The target is a ComF family protein from Limosilactobacillus.

Target sequence: MANCLLCNHSLTKKLTISEIIFPGPIREQVVCDDCFQKFNRYSDKDACQGCGRENDGNLCGDCRRWQQQYGWHLSHYPIFHYNQAMREFMQQYKFQGQYHLRAVFQQSLQKVINQMDYDFLVPIPVTNHTMRTRGFNQVTGLIENVQYTELIKHREKQKVAQSKKDRQSRLKTKQPFFLDKDINLRGRKVLLVDDIYTTGRTLYHAAELCYQNGCKRVQSLSLAR

Starting nanobody, numbered sequentially along the chain: EVKLVESGGGLVQPGGSLRLSCAASGGFLGYDIMGWYRQTPGKQRDLVADITIYGVPDYGDSVKGRFTISRDNTKNTVYLQMNSLKPEDTAVYYCARIFFLLIRLRPGEYDYWGQGTQVTVSS

In silico complex, binder last:
Amino acid sequence: MANCLLCNHSLTKKLTISEIIFPGPIREQVVCDDCFQKFNRYSDKDACQGCGRENDGNLCGDCRRWQQQYGWHLSHYPIFHYNQAMREFMQQYKFQGQYHLRAVFQQSLQKVINQMDYDFLVPIPVTNHTMRTRGFNQVTGLIENVQYTELIKHREKQKVAQSKKDRQSRLKTKQPFFLDKDINLRGRKVLLVDDIYTTGRTLYHAAELCYQNGCKRVQSLSLAR
Amino acid sequence: EVKLVESGGGLVQPGGSLRLSCAASGGFLGYDIMGWYRQTPGKQRDLVADITIYGVPDYGDSVKGRFTISRDNTKNTVYLQMNSLKPEDTAVYYCARIFFLLIRLRPGEYDYWGQGTQVTVSS
């Protein structure tokens, strides 16, 4: 007998006669229905072609600004709204370091990922500082039941140059990522995964890196937006 | 609507050179790859070369080192410089422009093709 990961109340799964008679995987329920229903899934109806926000199906203003900057826009799929329940989950999982909570959404992400066409599933990395303090990458925890490739690494933080003549570069967006060597992206399809989509900046950095290295197509997916 | 206008084909002697151009027009549809494919009668279209919006090229094995693809994003034009031409390069050369569009979980891949330009390398 197991307890709900979110409310700690007892979980009881009743097997169907089919599951008892026929061999096959039995899905373990890790969250009770009362807790899970508090998470709001994005609809499959009209959504922004760039960031996936619900709208009239056209490219939204934020994504038009990104497209103006890059010459292209993301093709992003958010799974859940970043509502109060999701904020509380992220507080416990990501910021309080409760790694066992990764199981809450693993099946949800796997179902979406299995519908998508890609050569590489690529999690957004964390900094070395985050790995030392939290102890895990929150994204890879959410997708650990799917084959992924840690293709993208986070650059180390460096001290800003002390020359007073470096004033002109302060507004430039610095690429925080680099590719792990020995991976050929020419003609490849990449699916990027992150936990939360806010402005898209992180995913635009990662996608640009992939495209600059010959990638055929980049799509992205987040647990929440 | 996306349109592709090819130019630069023709007849050339072995060892000669040609430069193909393909001007694209139409609305923005997202990230694209532009390039050239060729087809001889009775065979499938084969990749000759393509190039991303960031200028990253790819070449078919039989043309690597002899052909150079380039792209001018301000003119939406792709160029194929063909050097050291051989009789085996004789084909109809098609300009292609490929867009990728995600509609929820179902990505769309949209191929647009020119009408083709004949390249003939005669001995």
């Amino acid at each position: 007998m197991a307890n709900c990961l979110l409310c700690n109340h007892s979980l009881t799964k009743k097997l169907t006669i089919s599951e008892i008679i026929f061999p096959g995987p039995i899905r373990e329920q890790v969250v009770c229905d009362d807790c899970f229903q508090k998470f709001n899934r994005y609809s499959d109806k009209d959504a922004c072609q760039g960031c996936g926000r619900e709208n009239d199906g056209n490219l939204c203003g934020d994504c038009r600004r990104w497209q103006q900057q890059y010459g292209w826009h993301l093709s992003h799929y958010p799974i859940f709204h970043y509502n109060q329940a999701m904020r509380e989950f992220m507080q416990q999982y990501k910021f309080q370091g409760q790694y066992h909570l990764r199981a809450v959404f693993q099946q949800s992400l796997q179902k979406v990922i299995n519908q998508m066409d890609y050569d590489f599933l690529v999690p957004i990395p964390v900094t070395n500082h985050t790995m030392r303090t939290r102890g895990f990458n929150q994204v890879t925890g959410l997708i650990e039941n799917v084959q992924y490739t840690e293709l993208i690494k986070h650059r180390e933080k460096q001290k800003v140059a002390q020359s007073k003549k470096d004033r002109q570069s302060r507004l430039k967006t610095k690429q925080p990522f680099f590719l792990d060597k020995d991976i050929n992206l020419r003609g490849r399809k990449v699916l990027l995964v992150d936990d939360i989509y806010t402005t898209g900046r992180t995913l635009y950095h990662a996608a640009e890196l992939c495209y600059q290295n010959g990638c055929k197509r980049v799509q992205s997916l987040s647990l929440a937006r | 609507e996306v349109k592709l206008v090819e130019s630069g084909g023709g007849l050339v002697q072995p060892g000669g050179s040609l430069r193909l151009s393909c001007a694209a027009s139409g609305g923005f549809l997202g990230y694209d790859i532009m390039g050239w494919y060729r087809q001889t009668p009775g065979k499938q279209r084969d990749l000759v070369a393509d190039i991303t919006i960031y200028g990253v090229p790819d070449y078919g094995d039989s043309v690597k080192g002899r052909f150079t693809i380039s792209r001018d994003n301000t003119k939406n034009t792709v160029y194929l410089q063909m050097n050291s031409l051989k009789p085996e390069d004789t084909a109809v050369y098609y300009c292609a422009r490929i867009f990728f569009l995600l509609i929820r979980l179902r990505p769309g891949e949209y191929d647009y093709w020119g009408q083709g330009t004949q390249v003939t390398v005669s001995s």

Every structure and binding effect described here is computed, not measured.

## Mutant 1: R104Y

Binder Arg104, in CDR3, hydrogen-bonds to the backbone of target Ser43 and lies against Ala47 and Tyr77. The substitution R104Y is predicted to diminish binding greatly. The mutant cannot be placed reliably on the target, and the starting design remains the baseline. A rigid, neutral ring probably cannot reproduce arginine's long reach and hydrogen bonding.

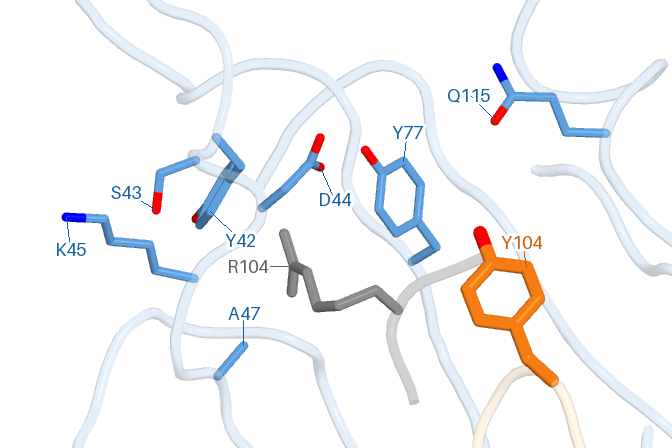
R104Y overlaid on the baseline pose near target Ser43, Asp44 and Tyr77, with the old side chain gray, the new one orange and target residues blue. Throughout, dashed lines are the polar contacts of just the one model drawn; some don't hold up in repeat predictions, and the text doesn't count them.

## Mutant 2: F28M, Y54V, P57L

Binder Phe28 contacts target Gln67, Gly71, Trp72 and His73, while binder Pro57 grazes target Arg186. Binder Tyr54 hydrogen-bonds to target Trp72 and also meets Glu208, Tyr211 and Gln212. With all three replaced, the design is far inferior by the score and has no dependable pose. Losing two aromatic rings is a plausible cause, but their effects cannot be separated.

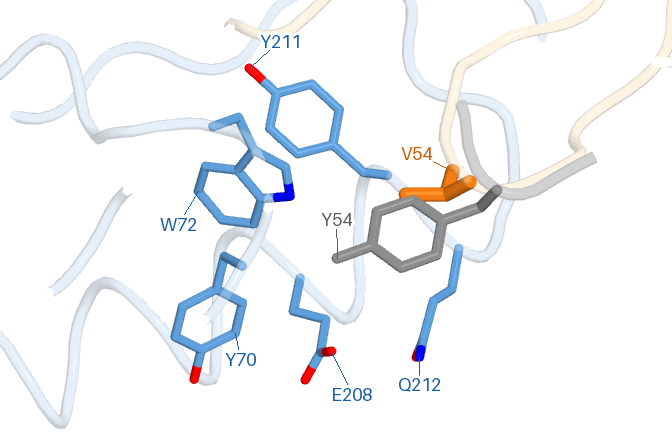
Y54V overlaid on the baseline pose beside target Trp72, Glu208, Tyr211 and Gln212.

## Mutant 3: P107T

Pro107 in CDR3 rests against target strand residues Arg217 and Gln219. P107T is expected to enhance affinity and joins the baseline. Threonine keeps only the Arg217 contact, so added packing here does not explain the gain. Its small polar side chain may suit this polar surface, or removing proline may relax the loop.

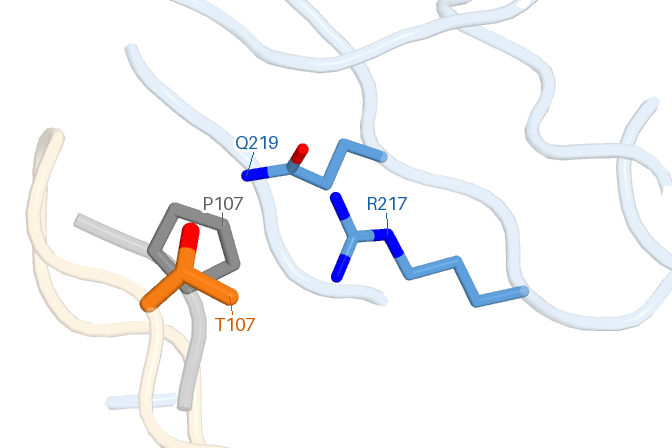
P107T beside target Arg217 and Gln219.

## Mutant 4: R106K

Arg106 in CDR3 has no consistent partner on the target. R106K leaves predicted binding essentially unchanged and is not adopted. Lysine likewise finds no steady partner, and a few contacts lapse elsewhere. The exchange is probably tolerated because it preserves charge at a position outside the interface.

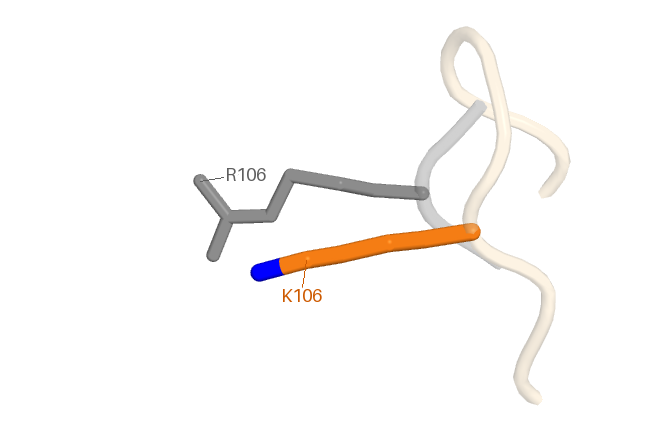
R106K, with no target residue close enough to draw.

## Mutant 5: D50W, Y54K, R104L

Binder Asp50 forms a salt bridge with target Arg186, binder Arg104 now forms one with target Asp44, and binder Tyr54 engages target Trp72. The triple mutant is much less likely to bind, by the model, and its placement is uncertain. Removing both charge pairs along with an aromatic contact may be too costly, although no single substitution can be blamed.

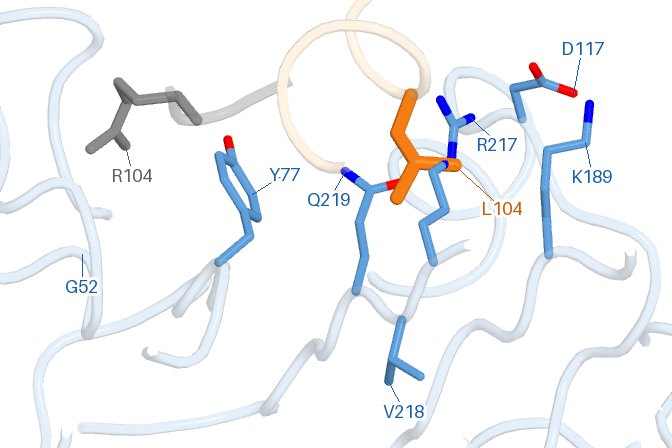
R104L overlaid on the baseline pose, with target Tyr77, Arg217 and Gln219.

## Mutant 6: L29F, Y31F, D58E

Binder Tyr31 lies against target Trp72 and Tyr211 and hydrogen-bonds to the Cys215 backbone. Binder Leu29 brushes target Gln67 and His73, and binder Asp58 contacts target Arg186. Together, the substitutions are expected to reduce affinity sharply. No reliable complex emerges. Loss of the tyrosine hydroxyl could be responsible, as could the extra bulk at either other position.

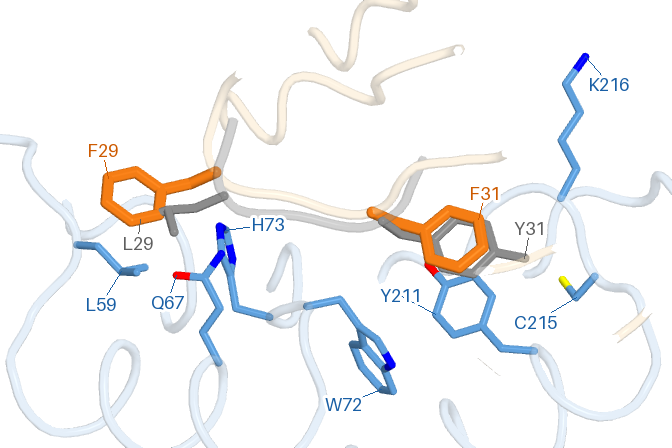
Y31F and L29F with target Gln67, Trp72, Tyr211 and Cys215.

## Mutant 7: G30L, I51L, L102F

Binder Gly30 skims target Gln67 and Gly71 through His73, and binder Ile51 just reaches target Arg186. Leu102 in CDR3 sits against target Ser75 and Gln219. By the score, this combination is far inferior, and the model finds no convincing orientation. Larger side chains at binder positions 30 or 102 may crowd the interface.

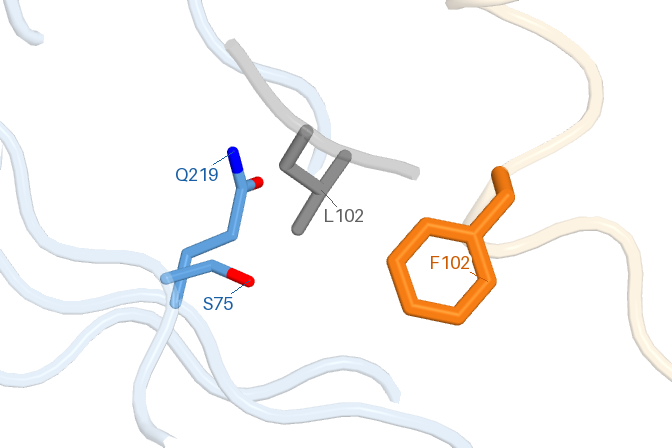
L102F overlaid on the baseline pose beside target Ser75 and Gln219.

## Mutant 8: I53Y, V56T, F100W

In CDR2, Ile53 only grazes target Gly71, while Val56 contacts target Arg186 and Gly214. Phe100 in CDR3 lies along target Lys216 and Arg217. The three substitutions are predicted to boost binding, and all enter the baseline.

Binder Tyr53 now covers target Gly71 and Trp72 and hydrogen-bonds to the Tyr70 backbone, while Thr56 and Trp100 keep their predecessors' partners. Elsewhere, binder Arg104 shifts its hydrogen bond from the backbone of target Ser43 to that of Asp44, binder Tyr31 loses its hydrogen bond, and binder Asp50 loses its salt bridge. The added aromatic contact may outweigh these losses, but its contribution is not isolated.

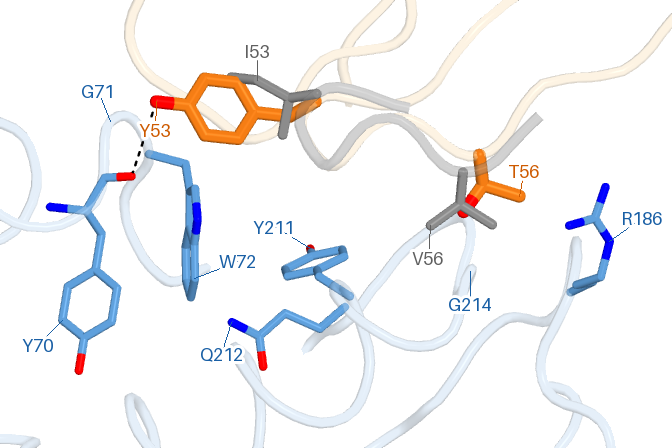
V56T and I53Y with target Tyr70, Gly71, Trp72, Arg186 and Gly214.

## Mutant 9: F28T

In the current baseline, binder Phe28 makes a backbone hydrogen bond to target Gln67. F28T makes the nanobody much less likely to bind, by the model, and leaves its pose unresolved. The contact does not explain this, since threonine has the same backbone groups. The ring may instead help shape CDR1.

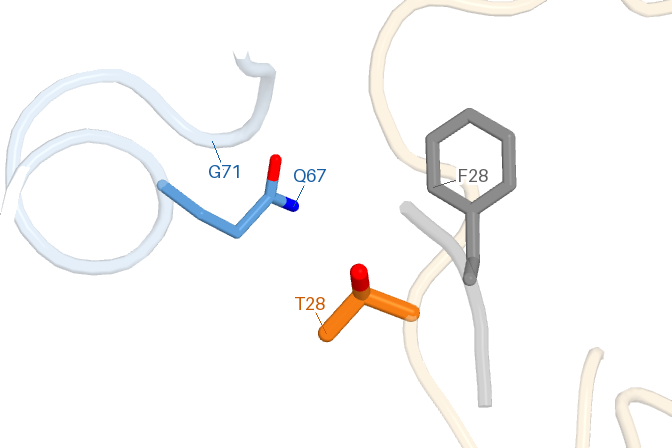
F28T overlaid on the baseline pose near target Gln67 and Gly71.

## Mutant 10: G30L, Y31D, L102V

Binder Gly30 lightly touches target Trp72 and His73, binder Tyr31 meets target Trp72 and Tyr211, and binder Leu102 contacts target Ser75, Met116 and Gln219. Replacing all three is predicted to diminish binding severely, with no trustworthy pose. Aspartate is probably a poor substitute for a ring between aromatic partners, though either other substitution could contribute.

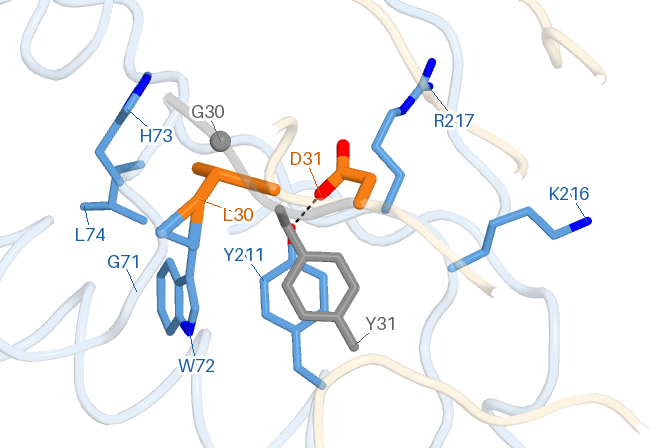
Y31D and G30L with target Trp72, His73 and Tyr211.

## Mutant 11: L102N

Here binder Leu102, nestled among target Ser75, Met116 and Gln219, is changed alone. L102N is expected to reduce affinity greatly. Asparagine makes only glancing contact with those residues and target Gln49. Binder Arg104 also lets go of target Asp44, and binder Thr107 of target Arg217. Because asparagine and leucine are similar in size, the site appears to need leucine's hydrophobic character.

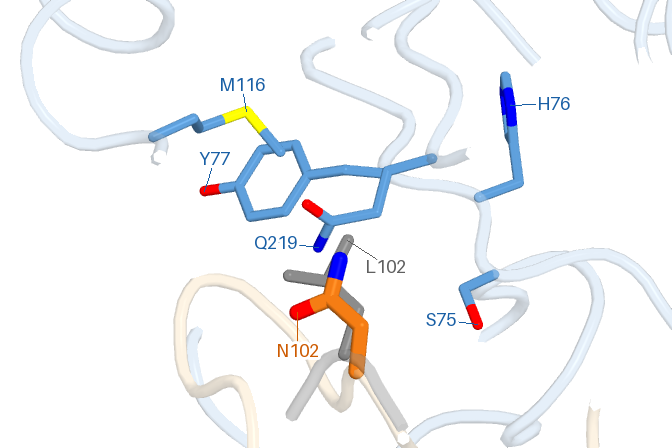
L102N among target Ser75, His76, Tyr77, Met116 and Gln219.

## Mutant 12: Y31F, P57T, W100Y

Binder Tyr31 contacts target Trp72 and Tyr211, binder Pro57 makes a backbone hydrogen bond to target Arg186, and binder Trp100 lies along target Lys216 and Arg217. The mutant is far inferior by the score and cannot be positioned with confidence. Y31F also appears in mutant 6, hinting that the hydroxyl matters, but this baseline lacks its hydrogen bond and neither mutant isolates it.

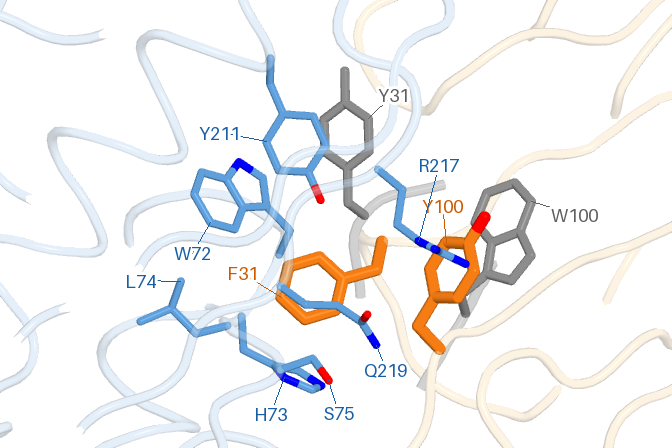
Y31F and W100Y with target Trp72, Tyr211 and Arg217.

## Mutant 13: T107Y

Binder Thr107 touches target Arg217 and, in this baseline, hydrogen-bonds to Gln219. The model rates T107Y less likely to bind, so threonine stays. Tyrosine contacts and hydrogen-bonds to Arg217 but gives up Gln219, while binder Arg104 trades target Asp44 for Ser43, Gly52 and Tyr77. The large ring probably shifts the loop, and new contacts need not compensate for those displaced.

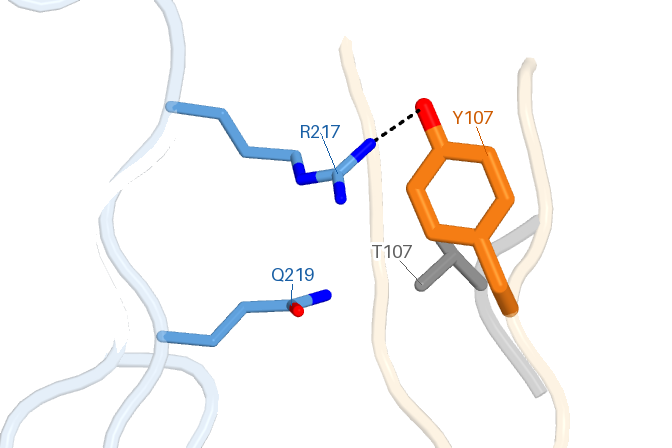
T107Y beside target Arg217 and Gln219.

## Mutant 14: Y53I, Y54M, W100D

Binder Tyr53 and Tyr54 both lean on target Trp72, hydrogen-bonding to the target's Tyr70 backbone and Trp72, respectively. Binder Trp100 covers target Lys216 and Arg217. These substitutions are expected to reduce affinity steeply, and no credible pose results. Aspartate complements the two basic residues in charge, but that apparently cannot offset the removal of three aromatic surfaces.

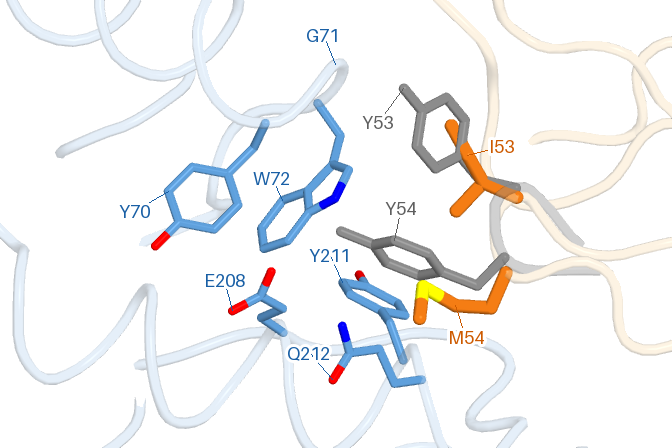
Y54M and Y53I overlaid on the baseline pose near target Tyr70, Trp72 and Tyr211.

## Mutant 15: L105G

Leu105 in CDR3 contacts target Tyr77, Gln115 and Met116. L105G is superior by the score and is carried forward. Glycine scarcely reaches Tyr77 and Met116, and binder Thr107 loses its contact with target Arg217. However, binder Leu102 gains a backbone hydrogen bond to target Ser75 and contacts with His76 and Tyr77. Less bulk or more flexibility probably lets that leucine settle deeper.

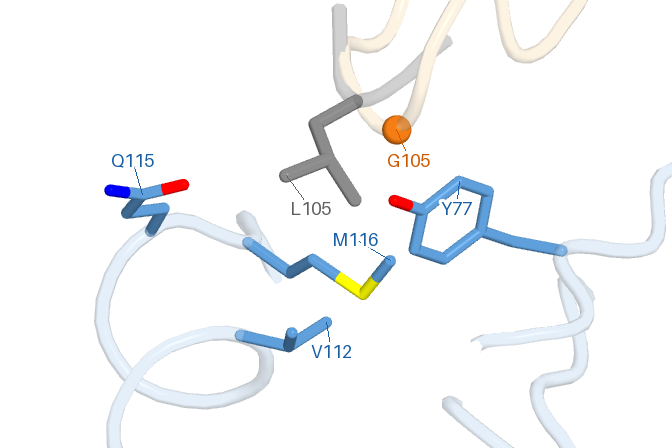
L105G near target Tyr77, Gln115 and Met116.

## The resulting design

The best design carries I53Y, V56T, F100W, L105G and P107T. It is far superior to the start by the score, and its interface is predicted with confidence.

Final sequence: EVKLVESGGGLVQPGGSLRLSCAASGGFLGYDIMGWYRQTPGKQRDLVADITYYGTPDYGDSVKGRFTISRDNTKNTVYLQMNSLKPEDTAVYYCARIFWLLIRGRTGEYDYWGQGTQVTVSS

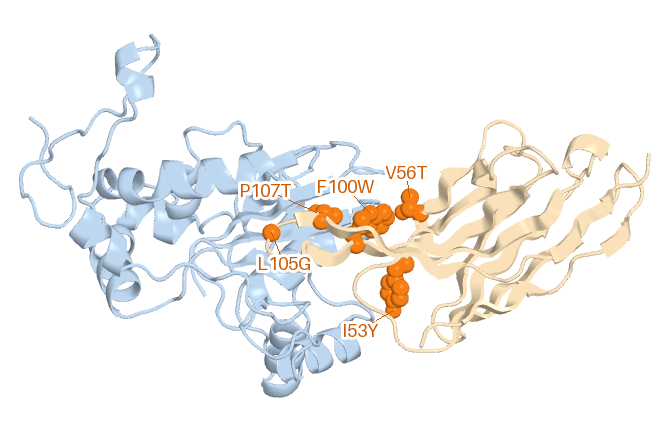
The final complex, with the target pale blue, the binder pale orange and substituted side chains as orange spheres.

## What this target wants

The predictions favor tyrosines at binder positions 31, 53 and 54, gathered around target Trp72, with Tyr31 and Tyr54 also reaching target Tyr211. They also favor a large aromatic at binder position 100, against target Lys216 and Arg217. These preferences rest on combined substitutions, so each is tentative.

Single substitutions give firmer guidance in CDR3. The model prefers hydrophobic Leu102 against target His76, Tyr77 and Met116, and positively charged Arg104 beside target Asp44 and Asp46. It also prefers glycine at 105 and a small polar threonine at 107, which hydrogen-bonds to target Gln219.

The predictions argue against making binder position 102 polar, replacing Arg104, putting a bulky ring at 107 or stripping out the aromatics. That includes binder Phe28, whose apparent importance is not evident from the final contacts.